Student: The target is a LexA repressor DNA-binding domain-containing protein from Hyphomicrobiales, possibly just one domain of it: MTGGLTHQQADTLRFIQAFITESGGAGPSYDEIKDALGLASKSGVNRLLKALEERGRIRRLPHRARAIEIIRGV

The starting binder is a nanobody: QVQLVESGGGLVQAGGSLRLSCAASGLTESIFLMGWFRQAPGKEREFVAAILLSGITNYADSVKGRFTISRDNSKNTQYLQMNSLKPEDTAVYYCAAKARGPGGPGSVTRYWGQGTQVTVSS

Predicted starting complex, target first:
Amino acid sequence: MTGGLTHQQADTLRFIQAFITESGGAGPSYDEIKDALGLASKSGVNRLLKALEERGRIRRLPHRARAIEIIRGV
Amino acid sequence: QVQLVESGGGLVQAGGSLRLSCAASGLTESIFLMGWFRQAPGKEREFVAAILLSGITNYADSVKGRFTISRDNSKNTQYLQMNSLKPEDTAVYYCAAKARGPGGPGSVTRYWGQGTQVTVSS
């Protein structure tokens, strides 16, 4: 079992996946994630992304815009 | 080129309802995200709601349960149903869209409308 995501973590992953698919491969920006989740600041976004990354669900590429990727088949 | 035109703004009493529309024209086939932002005098523009092609919706906490965003993909038009309006909802409402950019994968272009005034009187 890959463990339970919180509702917010699951919503974040769903949004990221849909955004990448529908944009034709672009990861959402931190501002887009902040807005989509109704968060007041990007610090909350970073915390959520770190949690998803630690769970092996996303990868963040350093120093690149729109650099969030979904990890598939892990 | 994409152009966004808002309509449906106006003056309404507190507790009332308005329905905003935003029609996209031009090279609209690449649009994947549509939404609304608002800006009150002296404040920063803030996110209100957004909708993806898949129909996934997102709302600012301040409007959840009162506002509903929807889209008609065949017309490249989005709607914001605003119920239980409060004086604090008074703002210029801006339609926004994001489209796949011409630079290939990873490219996103953002478009804004000119804004429509919503005024909620007490």

Where do they meet?

Tutor: On a helical patch of the target that includes Phe15, Ala18, Phe19, Glu22, Ser23, Glu32, Asp35 and Ala36, with Arg66 in a nearby loop. The nanobody uses its three binding loops, CDR1 to CDR3, and a little framework. Numbering is sequential along each chain, not an antibody scheme. All structures and outcomes here are computed, and none is measured.

Student: What does changing the binder's Arg110 to Asp do? This CDR3 arginine has no lasting contact with the target.

Tutor: The variant scores above the start and becomes the running best. Asp110 lies near the target's Glu32, a like charge, which hardly explains a gain. The binder's Lys98 also gains contact with the target's Phe19, so the benefit may be indirect.

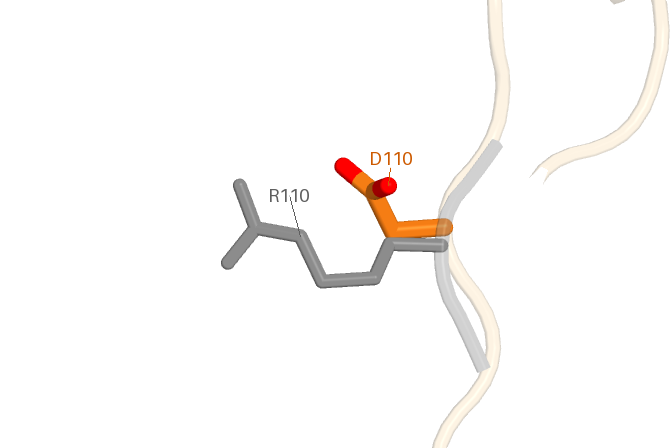
Arg110 to Asp, with no target residue near enough to draw; close-ups show the old side chain in gray, the new in orange and target residues in blue. In every panel, a dashed line is a polar contact in that particular model; only those that persist from model to model count as bonds in the text.

Student: And Gly106 to Tyr? That CDR3 glycine grazes the target's Gly24, Gly25, Ala26 and Arg66.

Tutor: It ranks level with the running best and is not kept. The tyrosine rests against the target's Gly25 and Arg64, and the binder's Pro105 gains a backbone hydrogen bond with the target's Ala26. Extra contact need not improve a prediction.

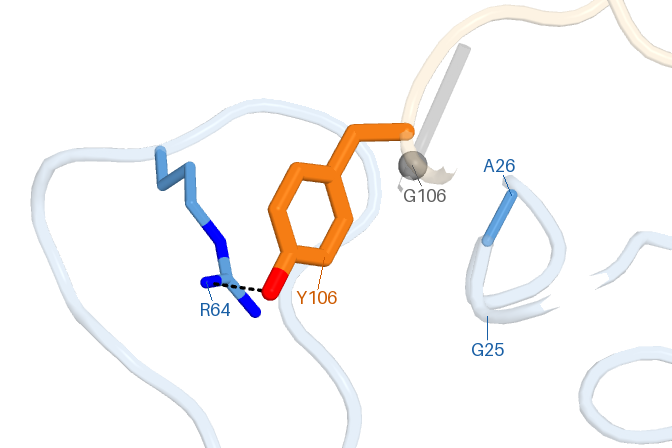
Gly106 to Tyr, with the target's Gly25, Ala26 and Arg64.

Student: In CDR1, Phe32 lies against the target's Phe19, Glu22 and Ser23. What about Phe32 to Lys?

Tutor: Computed binding goes down sharply, and the binder can no longer be placed reliably. Lysine might seem a partner for Glu22, but it probably cannot replace a broad ring against Phe19.

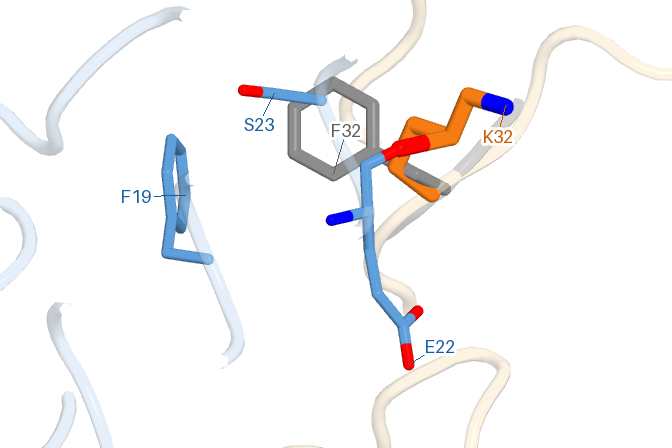
Phe32 to Lys, with the target's Phe19, Glu22 and Ser23.

Student: How does Pro105 to Asp fare in CDR3, where the proline just brushes the target's Gly24?

Tutor: Computed binding stays about the same. The aspartate finds no lasting partner, and the proline's light touch seems dispensable.

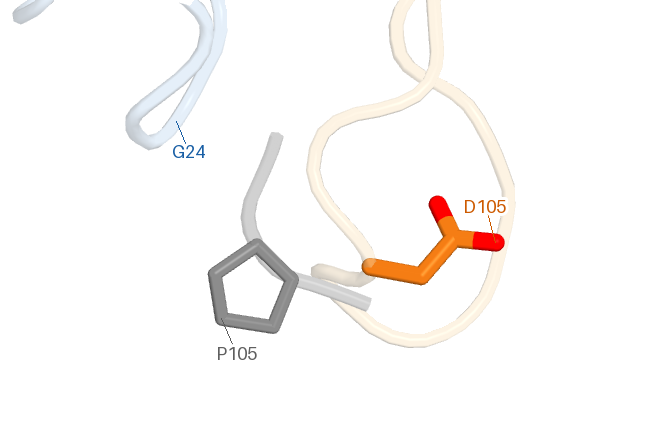
Pro105 to Asp, with the target's Gly24.

Student: Nearby, the binder's Ser107 skims the target's Ala26. What about Ser107 to Ala?

Tutor: The two score alike. Alanine makes no steady contact, and the serine's hydroxyl apparently contributes little.

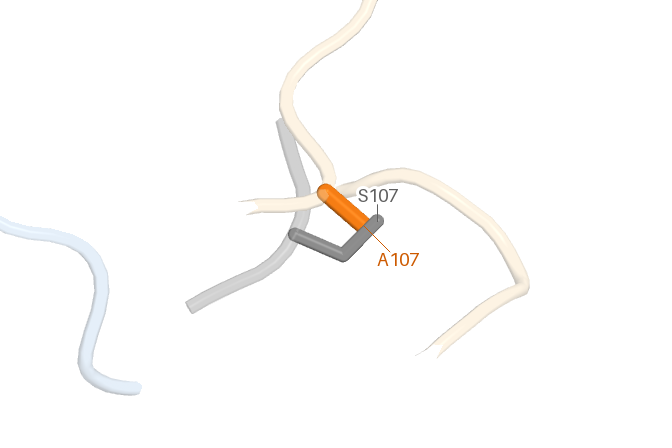
Ser107 to Ala, with no target residue near enough to draw.

Student: Lys98 in CDR3 touches the target's Phe19 and forms a salt bridge with its Glu32, though close to the like-charged Arg66. What happens with Lys98 to Tyr?

Tutor: That is expected to hurt badly. Tyrosine only grazes Glu32, and the binder's Asp110 no longer sits near that glutamate. Lysine likely fits because it offers both a hydrocarbon stretch for Phe19 and a positive tip for Glu32.

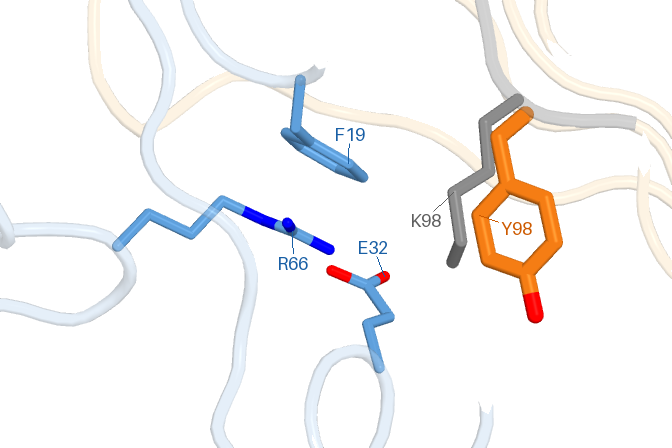
Lys98 to Tyr, with the target's Phe19, Glu32 and Arg66.

Student: What about the binder's Phe32 to Leu, replacing the ring that meets the target's Phe19, Glu22 and Ser23?

Tutor: It scores far below the running best, again without a dependable placement. Leucine is hydrophobic too, so the ring's size or flatness probably matters.

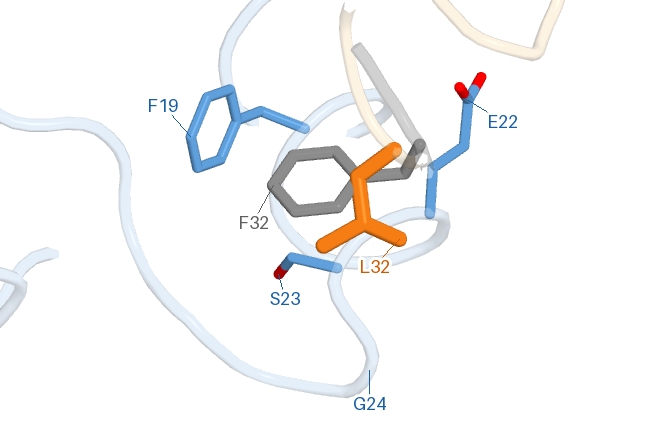
Phe32 to Leu, laid onto the earlier design's pose, with the target's Phe19, Glu22, Ser23 and Gly24.

Student: Its CDR1 neighbour, Leu33, lightly touches the target's Phe19. How about Leu33 to Tyr?

Tutor: Computed binding goes up, and Tyr33 joins Asp110 in the running best. The tyrosine brushes the target's Phe19 and Asp35. A longer side chain with a polar tip may suit that mixed surface, but such faint contacts leave the reason uncertain.

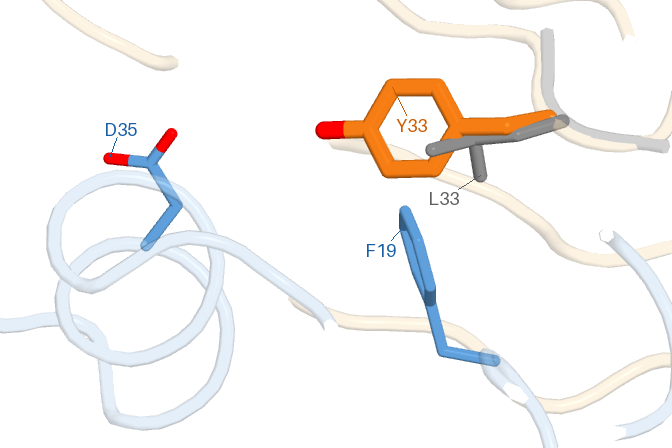
Leu33 to Tyr, with the target's Phe19 and Asp35.

Student: And the binder's Lys98 to Ala, where lysine meets the target's Phe19 and pairs with its Glu32?

Tutor: This ranks lower, though the drop is smaller than with tyrosine. Alanine has no steady contact, while the binder's Tyr33 settles against the target's Phe15 and Phe19. That may partly offset the lost salt bridge.

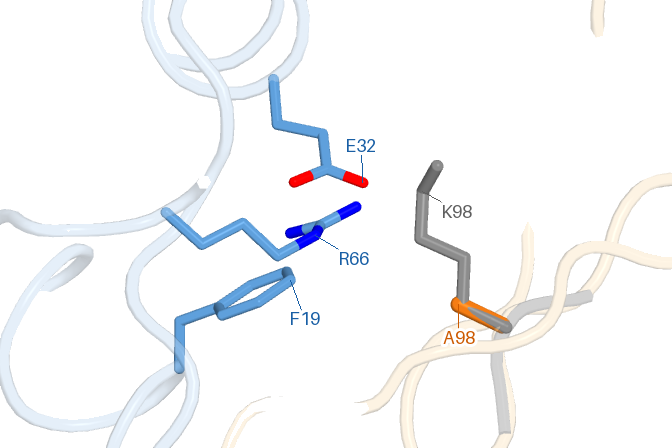
Lys98 to Ala, with the target's Phe19, Glu32 and Arg66.

Student: In CDR2, Asn58 contacts the target's Phe15 and Ala36 and hydrogen-bonds to the Ala36 backbone. What does Asn58 to Gly do?

Tutor: It is expected to help, and Gly58 is carried into the running best. Glycine only skims the target's Asp35 and Ala36, but the binder's Leu52 now reaches the target's Phe19. Removing the side chain may let the loop seat better, outweighing the hydrogen bond.

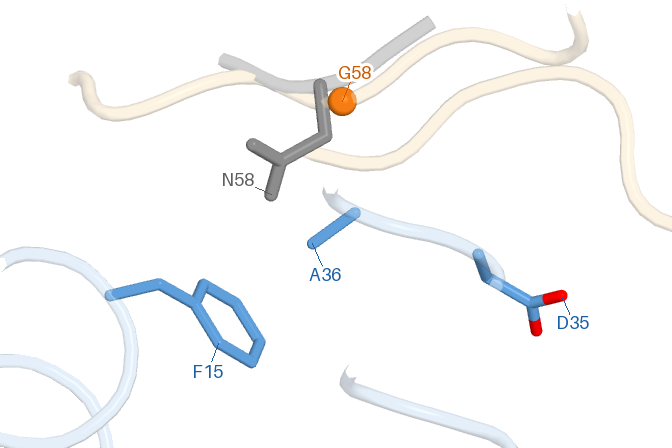
Asn58 to Gly, with the target's Phe15, Asp35 and Ala36.

Student: The binder's Gly106 still brushes the target's Gly25, Ala26 and Arg66. What about Gly106 to Arg?

Tutor: The ranking hardly moves, so glycine stays. On the target, arginine forms a salt bridge with Glu69, hydrogen-bonds to the Arg66 backbone and touches Ala67, while lying near the positive Arg64. The binder's Pro105 again bonds to the target's Ala26 backbone. As with tyrosine, the gains may be offset by losing glycine's flexibility.

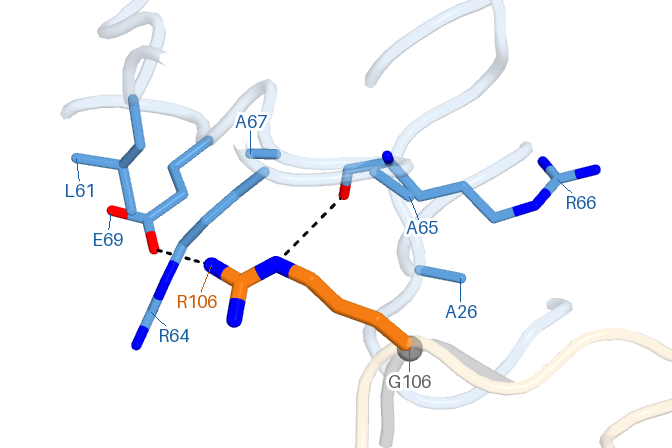
Gly106 to Arg, with the target's Ala26, Arg64, Arg66, Ala67 and Glu69 among the residues drawn.

Student: Leu52 in CDR2 nestles among the target's Phe15, Ala18, Phe19 and Glu22. How does Leu52 to Trp compare?

Tutor: It ranks far lower. Tryptophan touches the target's Phe15 and Ala36 but loses the other three partners. It is probably too bulky for the space leucine fills.

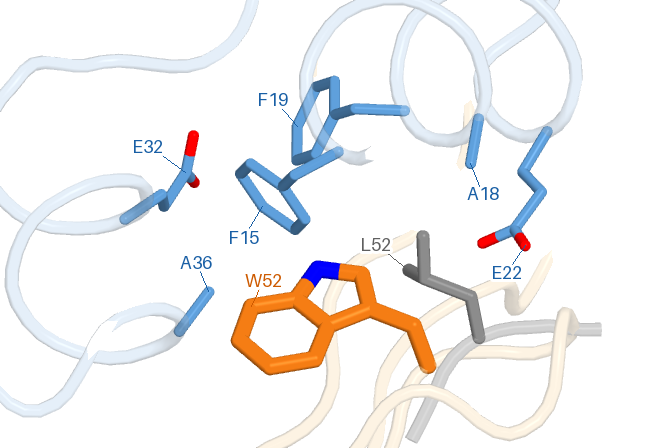
Leu52 to Trp, with the target's Phe15, Ala18, Phe19, Glu22, Glu32 and Ala36.

Student: What about Gly103 to Tyr, at a CDR3 position with no steady target contact?

Tutor: It scores about even with the running best. The ring finds no partner either, so presumably it stays outside the interface.

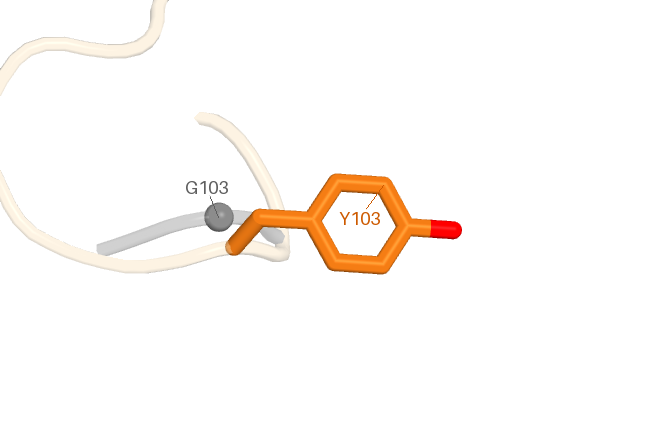
Gly103 to Tyr, with no target residue near enough to draw.

Student: And the binder's Gly104 to Arg? That glycine also lacks a lasting contact.

Tutor: It is expected neither to help nor to hurt. Arginine stays clear of the target too, leaving its charge little to act on.

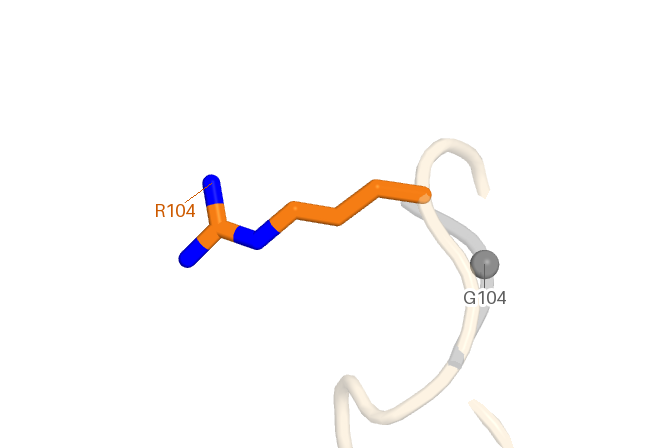
Gly104 to Arg, with no target residue near enough to draw.

Student: What comes of the binder's Lys98 to His, at the position that meets the target's Phe19 and Glu32?

Tutor: Computed binding goes down steeply. The binder shifts, histidine lands against the target's Leu61, and the binder's Leu52 loses the target's Glu22. Shorter and mostly uncharged, histidine probably fails to hold Glu32, as tyrosine and alanine do.

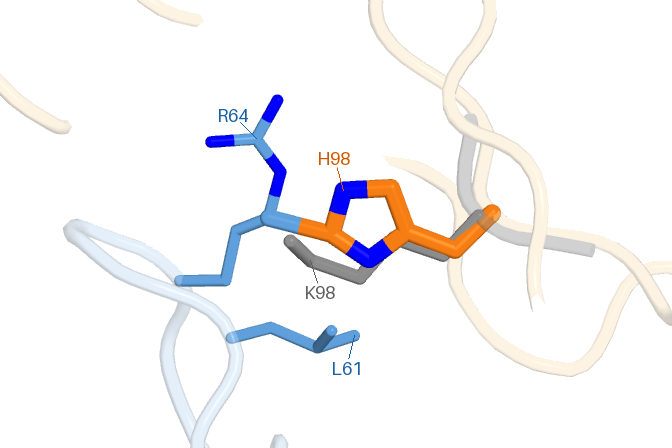
Lys98 to His, with the old binder laid onto the new pose and the target's Leu61 and Arg64 drawn.

Student: Leu53 in CDR2 leans on the target's Glu22 and hydrogen-bonds to it through its own backbone. What about Leu53 to Met?

Tutor: The variant ranks alongside the running best. Methionine keeps both interactions, which makes sense for a similarly sized residue and a bond made by the backbone.

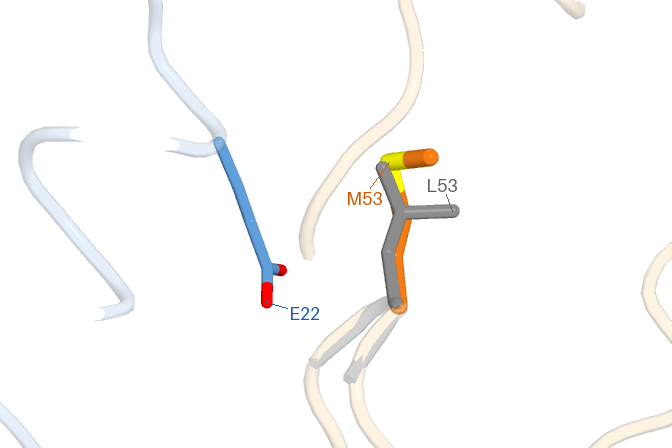
Leu53 to Met, with the target's Glu22.

Student: And Tyr59 to Leu in CDR2, where tyrosine grazes the target's Asp35, Ala36 and Gly38?

Tutor: Computed binding is essentially unchanged. Leucine grazes the same residues, suggesting the ring adds little here.

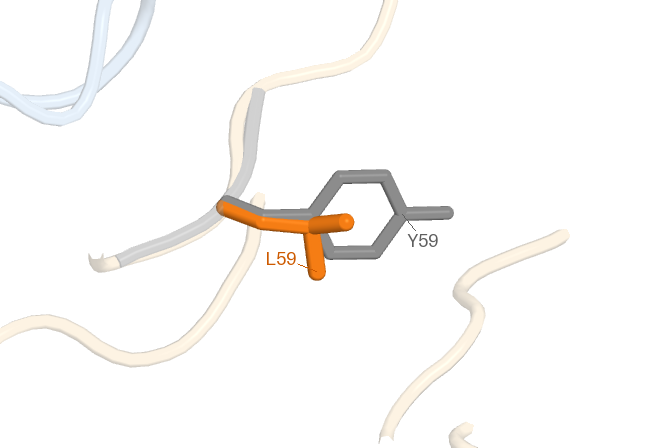
Tyr59 to Leu, with no target residue near enough to draw.

Student: Ser54 in CDR2 hydrogen-bonds to the target's Glu22 through both backbone and side chain. What does Ser54 to Gly do?

Tutor: Its score is much the same, so serine stays. The backbone bond survives, and the hydroxyl's bond appears expendable.

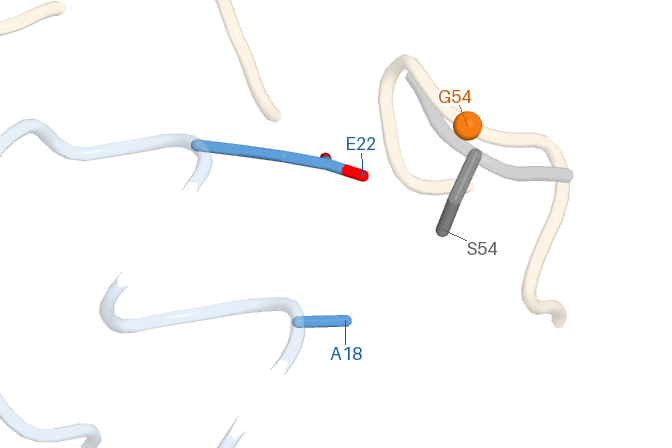
Ser54 to Gly, with the target's Ala18 and Glu22.

Student: What about the binder's Phe32 to Arg, where the ring covers the target's Phe19, Glu22 and Ser23?

Tutor: The variant scores far below the running best, and the prediction settles on no trustworthy arrangement. Despite its flat tip, arginine fares like lysine and leucine, pointing to a need for the aromatic ring.

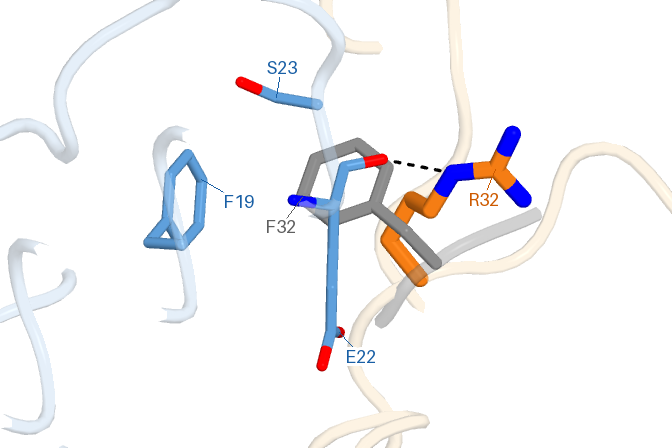
Phe32 to Arg, with the target's Phe19, Glu22 and Ser23.

Student: Which design is best overall?

Tutor: The one carrying Leu33 to Tyr, Asn58 to Gly and Arg110 to Asp. It ranks far higher than the start, and its interface is confidently predicted.

Its sequence is: QVQLVESGGGLVQAGGSLRLSCAASGLTESIFYMGWFRQAPGKEREFVAAILLSGITGYADSVKGRFTISRDNSKNTQYLQMNSLKPEDTAVYYCAAKARGPGGPGSVTDYWGQGTQVTVSS

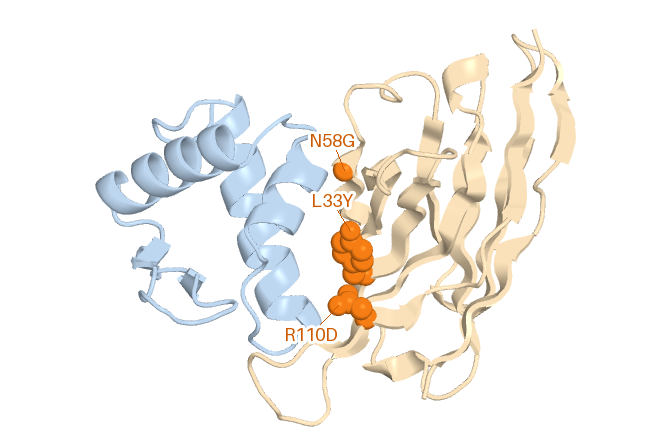
The whole final complex, with the target in pale blue, the binder in pale orange and side chains that differ from the start as orange spheres.

Student: So what does this target want from a binder?

Tutor: The predictions favor three anchors around the target's Phe19: the aromatic Phe32, the compact hydrophobic Leu52, and Lys98, long and positive enough to pair with the target's Glu32. The backbones of binder positions 53 and 54 hold the target's Glu22, with some freedom in their side chains. The binder's Phe47, Ile56, Arg100 and Val108 also make contact but are untested.

Around that core, the predictions favor tyrosine at 33, glycine at 58 and aspartate at 110, although none makes a strong contact of its own. Changes at binder positions 59 and 103 to 107 make little difference, even when they add contacts. What they argue against is giving up the ring at 32, crowding position 52, or replacing the lysine at 98 with an uncharged residue.